# Antibody Fv variants against a GIY-YIG nuclease family protein

The target is a GIY-YIG nuclease family protein from Acidobacteriaceae.

Target sequence: MNTRKAAIREFKERAVPRGIFAVRCKATGSVWVDSSPNLTAAKNGLWFMLRTGSHRDKQLQAEWKERSEEQFAFEVLEELDPDTPALAVDDELKAKKAAWIEELKAKAIQK

Starting Fv, numbered sequentially along each chain: VH: EVQLVESGGGLVQPGGSLRLSCAASGFHFKYQAMSWVRQAPGKGLEWVASIYPKNGDTDYADSVKGRFTISADTSKNTAYLQMNSLRAEDTAVYYCARGVSLLGPFELWGQGTLVTVSS VL: DIQMTQSPSSLSASVGDRVTITCRASQDISDKLAWYQQKPGKAPKLLIYSADTLESGVPSRFSGSGSGTDFTLTISSLQPEDFATYYCQQYYSAPLTFGQGTKVEIK

All structures and binding outcomes here come from computation, and none has been measured.

## Heavy Y31T

With Y to T at heavy position 31, affinity probably sinks far below that of the starting design, our first incumbent. In CDR-H1, Y31 packs against target L77 and W100, and hydrogen-bonds to target R24 through its own backbone and to the backbone of target V76. The threonine variant has no reliable pose, which suggests that the ring helps seat the loop.

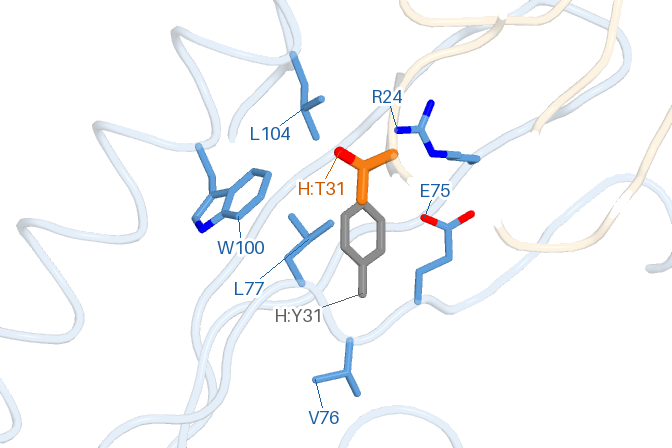
Heavy Y31T near target R24, V76, L77 and W100, with the old side chain gray, the new one orange and target residues blue. Each close-up shows one of several predicted models, with close polar atoms joined by dashes; only those that persist from model to model count as bonds in the text.

## Heavy Y31F

The binder carrying Y to F at heavy position 31 shows a predicted gain in affinity over the incumbent. Phenylalanine gives up the hydrogen bond to target V76 but keeps the backbone bond to R24 and the packing on L77 and W100. Heavy K54 also settles against target E75. This greasy patch seems to favor a ring without a hydroxyl. The variant becomes the incumbent.

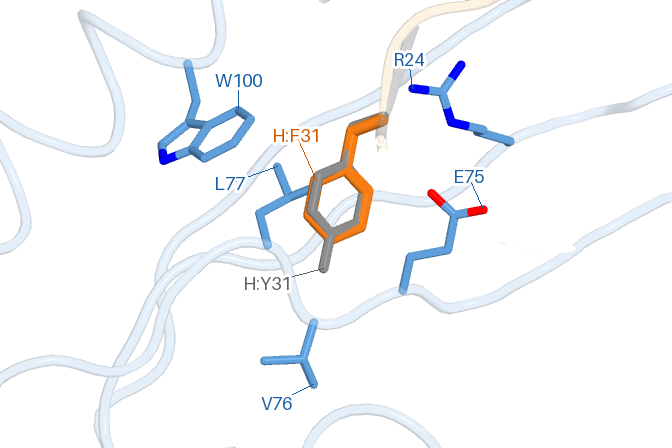
Heavy Y31F beside target R24, V76, L77 and W100.

## Heavy Y52M and S101N

Introduced together, Y to M at heavy position 52 and S to N at heavy position 101 severely impair modelled binding. In CDR-H2, Y52 packs on and hydrogen-bonds to target R24 and E75, whereas methionine only grazes R24. In CDR-H3, N101 keeps serine's packing on target G29 and adds a bond to its backbone.

Elsewhere, heavy Q32 trades its bond to the target E103 backbone for packing on L104, and heavy L103 leaves target T28. Losing tyrosine is a plausible cause, but the two mutations cannot be separated.

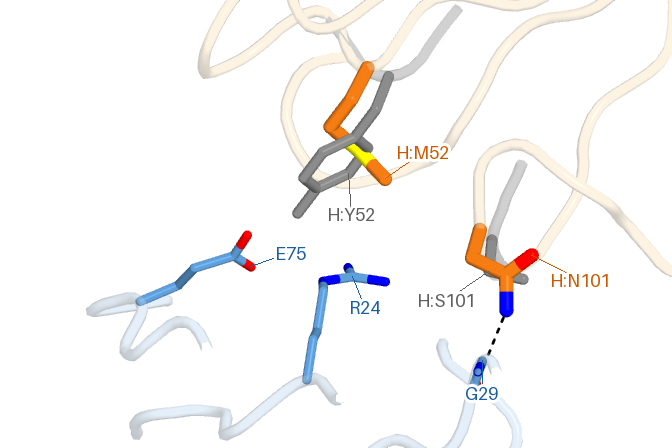
Heavy Y52M and S101N with target R24, G29 and E75.

## Heavy V100E and light Y49E

If we introduce V to E at heavy position 100 and Y to E at light position 49, we expect looser binding. Both glutamates form salt bridges with target K105, on which the framework residue light Y49 previously packed. Heavy position 100 loses its backbone bond to target R24 and its packing on L104, and heavy L103 leaves target T28. Salt bridges often pay little on a wet surface, and these apparently do not cover the losses.

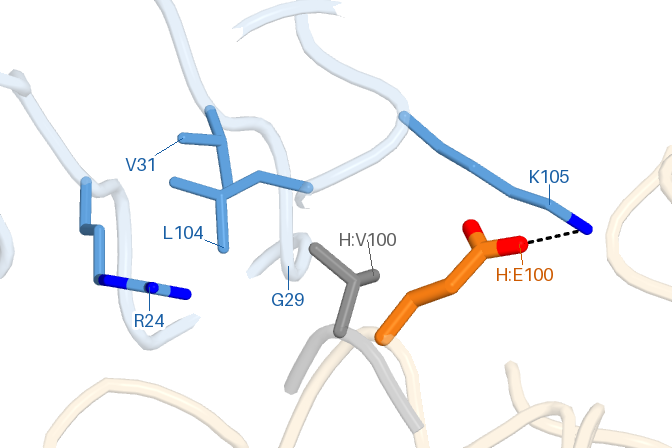
Heavy V100E with target R24, V31, L104 and K105.

## Heavy F31E

Computationally, the binder with F to E at heavy position 31 compares very unfavorably with the incumbent. It yields no dependable pose, so its contacts cannot be read. A carboxylate is presumably a poor substitute for a ring against target L77 and W100, particularly with the acidic E75 nearby.

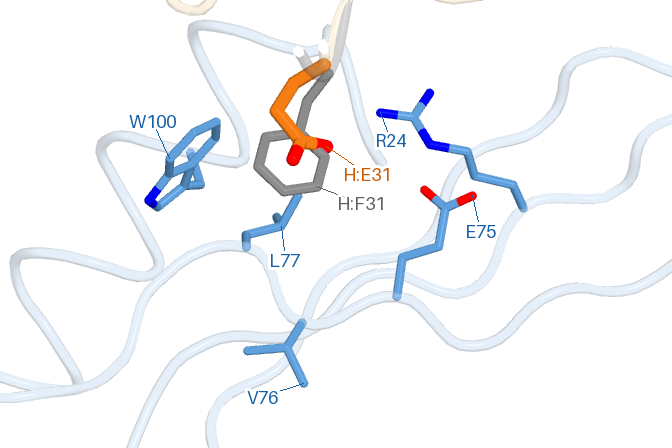
Heavy F31E near target R24, E75, L77 and W100.

## Heavy D57Y

D to Y at heavy position 57 is predicted to be much weaker than the incumbent. The CDR-H2 salt bridge with target K26 gives way to a glancing contact, and heavy L103 loses its packing on target T28. This variant alone cannot tell the missing charge from the added bulk, but a large ring may be hard to accommodate beside this target loop.

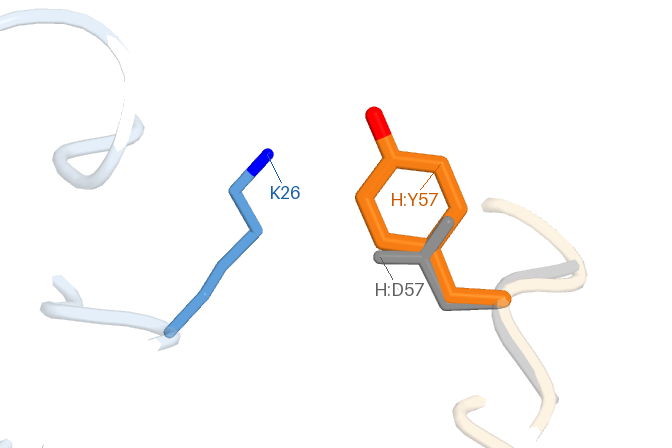
Heavy D57Y beside target K26.

## Heavy Q32N

With Q to N at heavy position 32, affinity probably rises above the incumbent's. Glutamine in this CDR-H1 position hydrogen-bonds to the backbone of target E103, while asparagine bonds to its side chain. The shorter amide may be better placed to meet the carboxylate, a strong acceptor. N32 is carried forward.

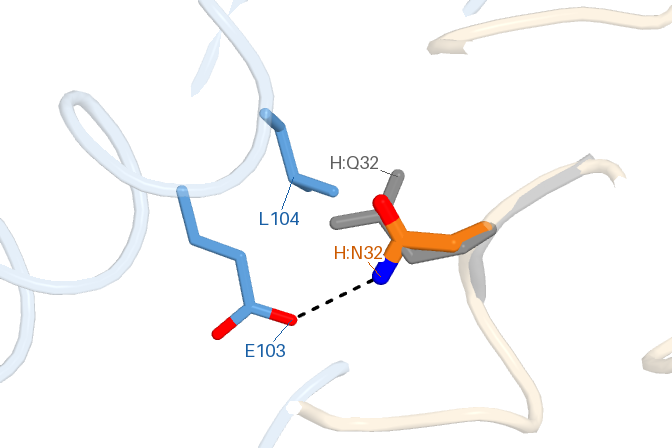
Heavy Q32N with target E103 and L104.

## Heavy E107L and light A94L

The binder carrying E to L at heavy position 107 and A to L at light position 94 shows a computed gain in affinity. In CDR-H3, L107 packs on target K105 as glutamate did, and heavy R98 gains a hydrogen bond to the target E103 backbone. Light position 94, in CDR-L3, makes no lasting target contact with either residue. The benefit may be indirect and cannot be assigned to one mutation. Both join the incumbent.

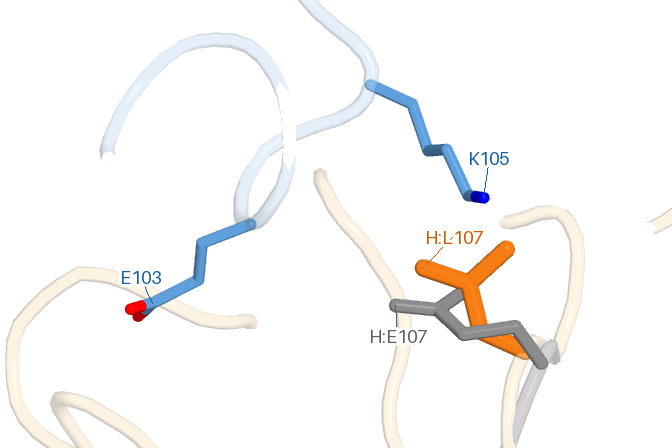
Heavy E107L with target E103 and K105.

## Heavy D57G

When introduced into this binder, D to G at heavy position 57 has essentially no effect on predicted binding. Glycine drops the salt bridge with target K26 and puts no steady contact in its place. The bridge therefore looks dispensable, and the earlier tyrosine penalty more likely reflects bulk. The incumbent keeps D57.

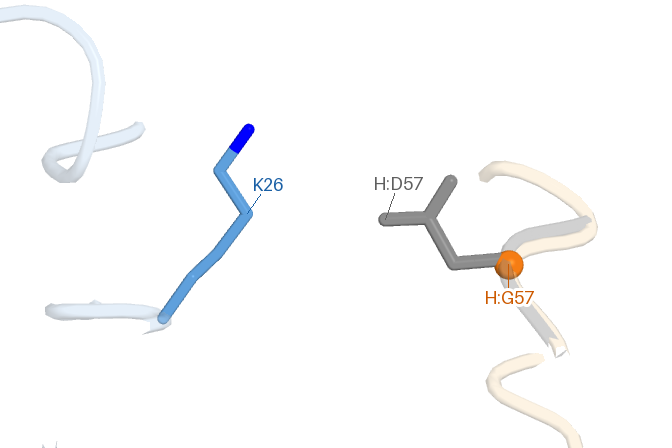
Heavy D57G beside target K26.

## Heavy F31I and L107I

If we introduce F to I at heavy position 31 and L to I at heavy position 107, we expect far looser binding. I31 keeps the backbone bond to target R24 and the packing on W100, but touches L104 instead of L77. I107 packs on target K105 just as leucine does. The contact changes point toward heavy position 31, though this pair does not isolate it.

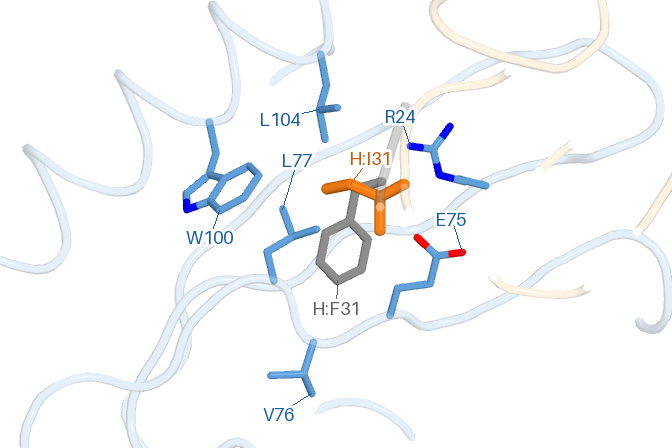
Heavy F31I with target R24, L77, W100 and L104.

## Heavy L107G

Computationally, the binder with L to G at heavy position 107 binds comparably to the incumbent. The packing on target K105 disappears, as does the bond from heavy R98 to the target E103 backbone. Neither seems essential, which cautions against crediting them with the earlier gain. L107 stays.

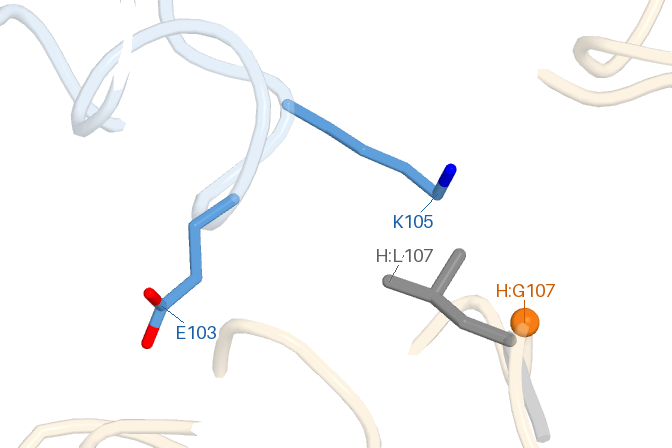
Heavy L107G with target E103 and K105.

## Heavy F31S

F to S at heavy position 31 comes out weaker than the incumbent in the prediction. Serine retains the backbone bond to target R24 and some packing on W100, but does not reach L77. Heavy K54 gains a bond to the target V76 backbone, which may partly offset the missing ring.

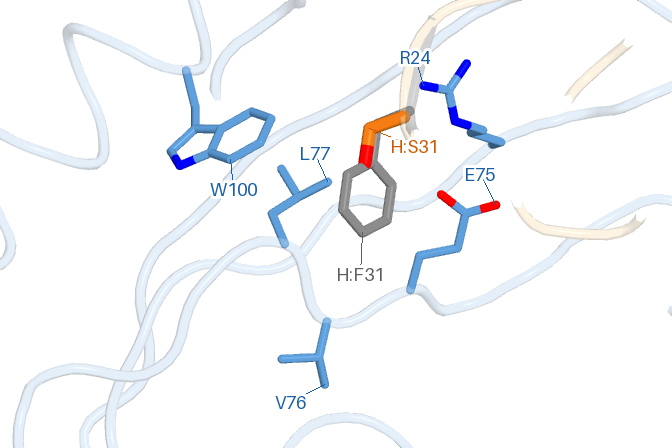
Heavy F31S with target R24, V76, L77 and W100.

## Heavy Y52K

With Y to K at heavy position 52, affinity probably falls well below the incumbent's. Lysine makes a salt bridge with target E75 but brings its positive charge close to R24, and tyrosine's packing and hydrogen bonds on both are gone. A neutral polar ring seems better suited to these opposite charges, consistent with the methionine result.

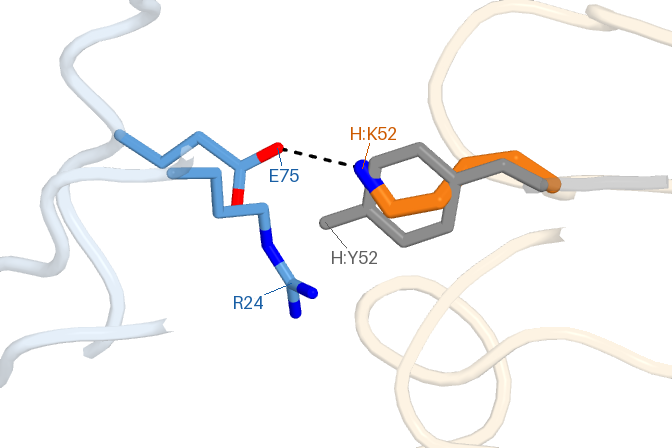
Heavy Y52K with target R24 and E75.

## Heavy R98Y

The binder carrying R to Y at heavy position 98 shows a large predicted loss of affinity. Arginine's bond to the target E103 backbone goes, tyrosine makes no stable target contact, and heavy V100 no longer packs on target V31. The L107G variant shed the same bond without penalty, so the likelier cause is a disturbance of CDR-H3, at whose base R98 sits.

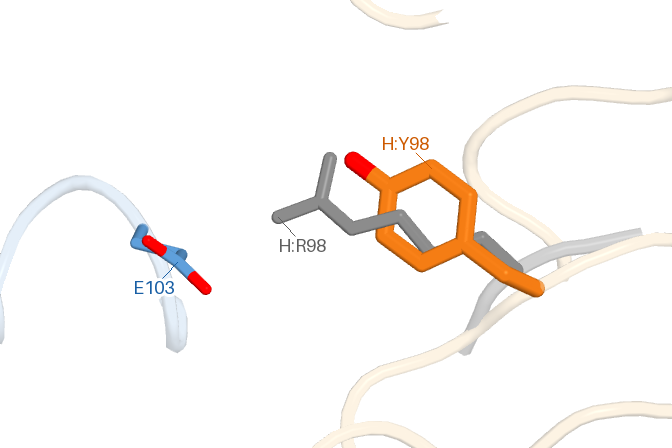
Heavy R98Y beside target E103.

## Heavy F31L

When introduced into this binder, F to L at heavy position 31 greatly impairs modelled binding. Leucine keeps the backbone bond to target R24 and packs on both L77 and W100, so the contacts do not explain the drop. A flat aromatic face may fit here in a way that a branched chain cannot.

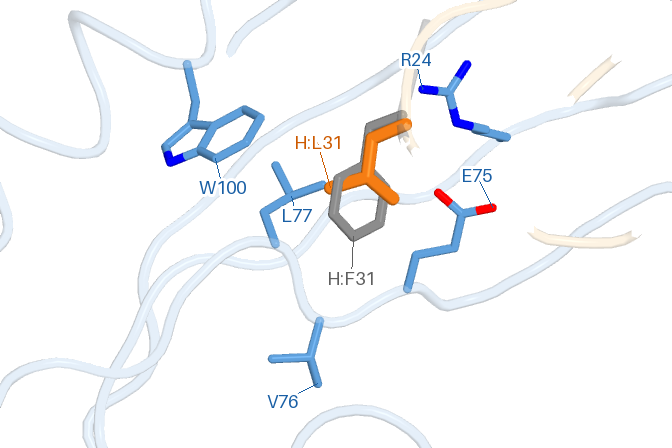
Heavy F31L with target R24, L77 and W100.

## Heavy L107I

If we introduce L to I at heavy position 107, we expect binding to hold steady. Both isomers pack on target K105. This implicates F31I in the large loss seen when the two mutations were combined. The incumbent is unchanged.

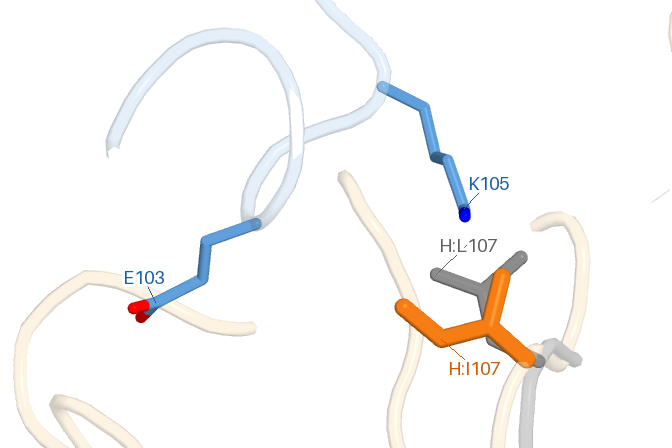
Heavy L107I with target E103 and K105.

## Heavy V100E

Computationally, the binder with V to E at heavy position 100 binds about as well as the incumbent. Glutamate preserves the backbone bond to target R24 and the packing on L104, while giving up packing on V31 and K105. The earlier loss may therefore stem from light Y49E or from the pairing, although the incumbent has changed since then. V100 is retained.

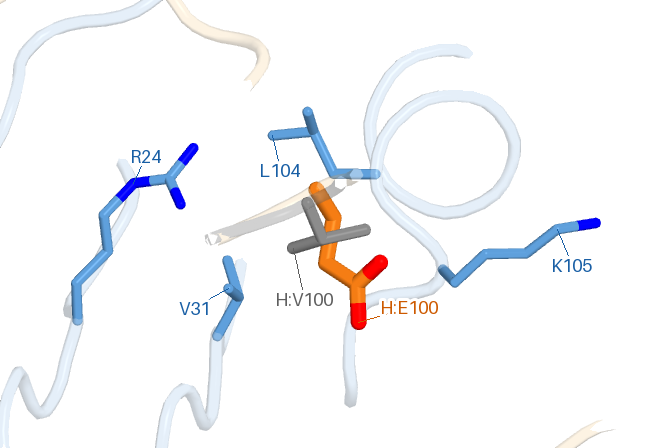
Heavy V100E with target R24, V31, L104 and K105.

## The final design and what the target favors

The best design carries heavy Y31F, Q32N and E107L with light A94L. It is predicted to bind far better than the starting Fv, with a confidently modelled interface.

Final sequence: VH: EVQLVESGGGLVQPGGSLRLSCAASGFHFKFNAMSWVRQAPGKGLEWVASIYPKNGDTDYADSVKGRFTISADTSKNTAYLQMNSLRAEDTAVYYCARGVSLLGPFLLWGQGTLVTVSS VL: DIQMTQSPSSLSASVGDRVTITCRASQDISDKLAWYQQKPGKAPKLLIYSADTLESGVPSRFSGSGSGTDFTLTISSLQPEDFATYYCQQYYSLPLTFGQGTKVEIK

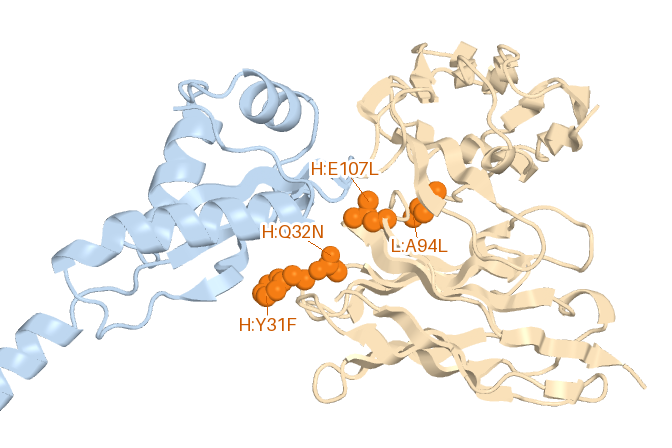
The final complex, with the target pale blue, the binder pale orange and side chains that differ from the start as orange spheres.

The predictions favor an aromatic ring at heavy position 31 against target L77 and W100, with phenylalanine ahead of tyrosine. They also favor tyrosine at heavy 52 across target R24 and E75, asparagine at heavy 32 for target E103, and arginine at heavy 98, possibly to support CDR-H3. Heavy H28 contacts target W100 and E103, and light E55 pairs with target K105, but neither is varied here.

Other positions look more tolerant. Heavy 107 accepts leucine, isoleucine or glycine, heavy 57 accepts aspartate or glycine, and heavy 100 accepts glutamate in a pose that keeps its backbone bond to target R24.

The predictions argue against small, acidic or aliphatic residues at heavy 31, lysine at heavy 52, and tyrosine at heavy 57 or 98. No variant that adds a salt bridge improves computed binding, so well-fitted rings and hydrogen bonds appear to matter more here than extra charge pairs.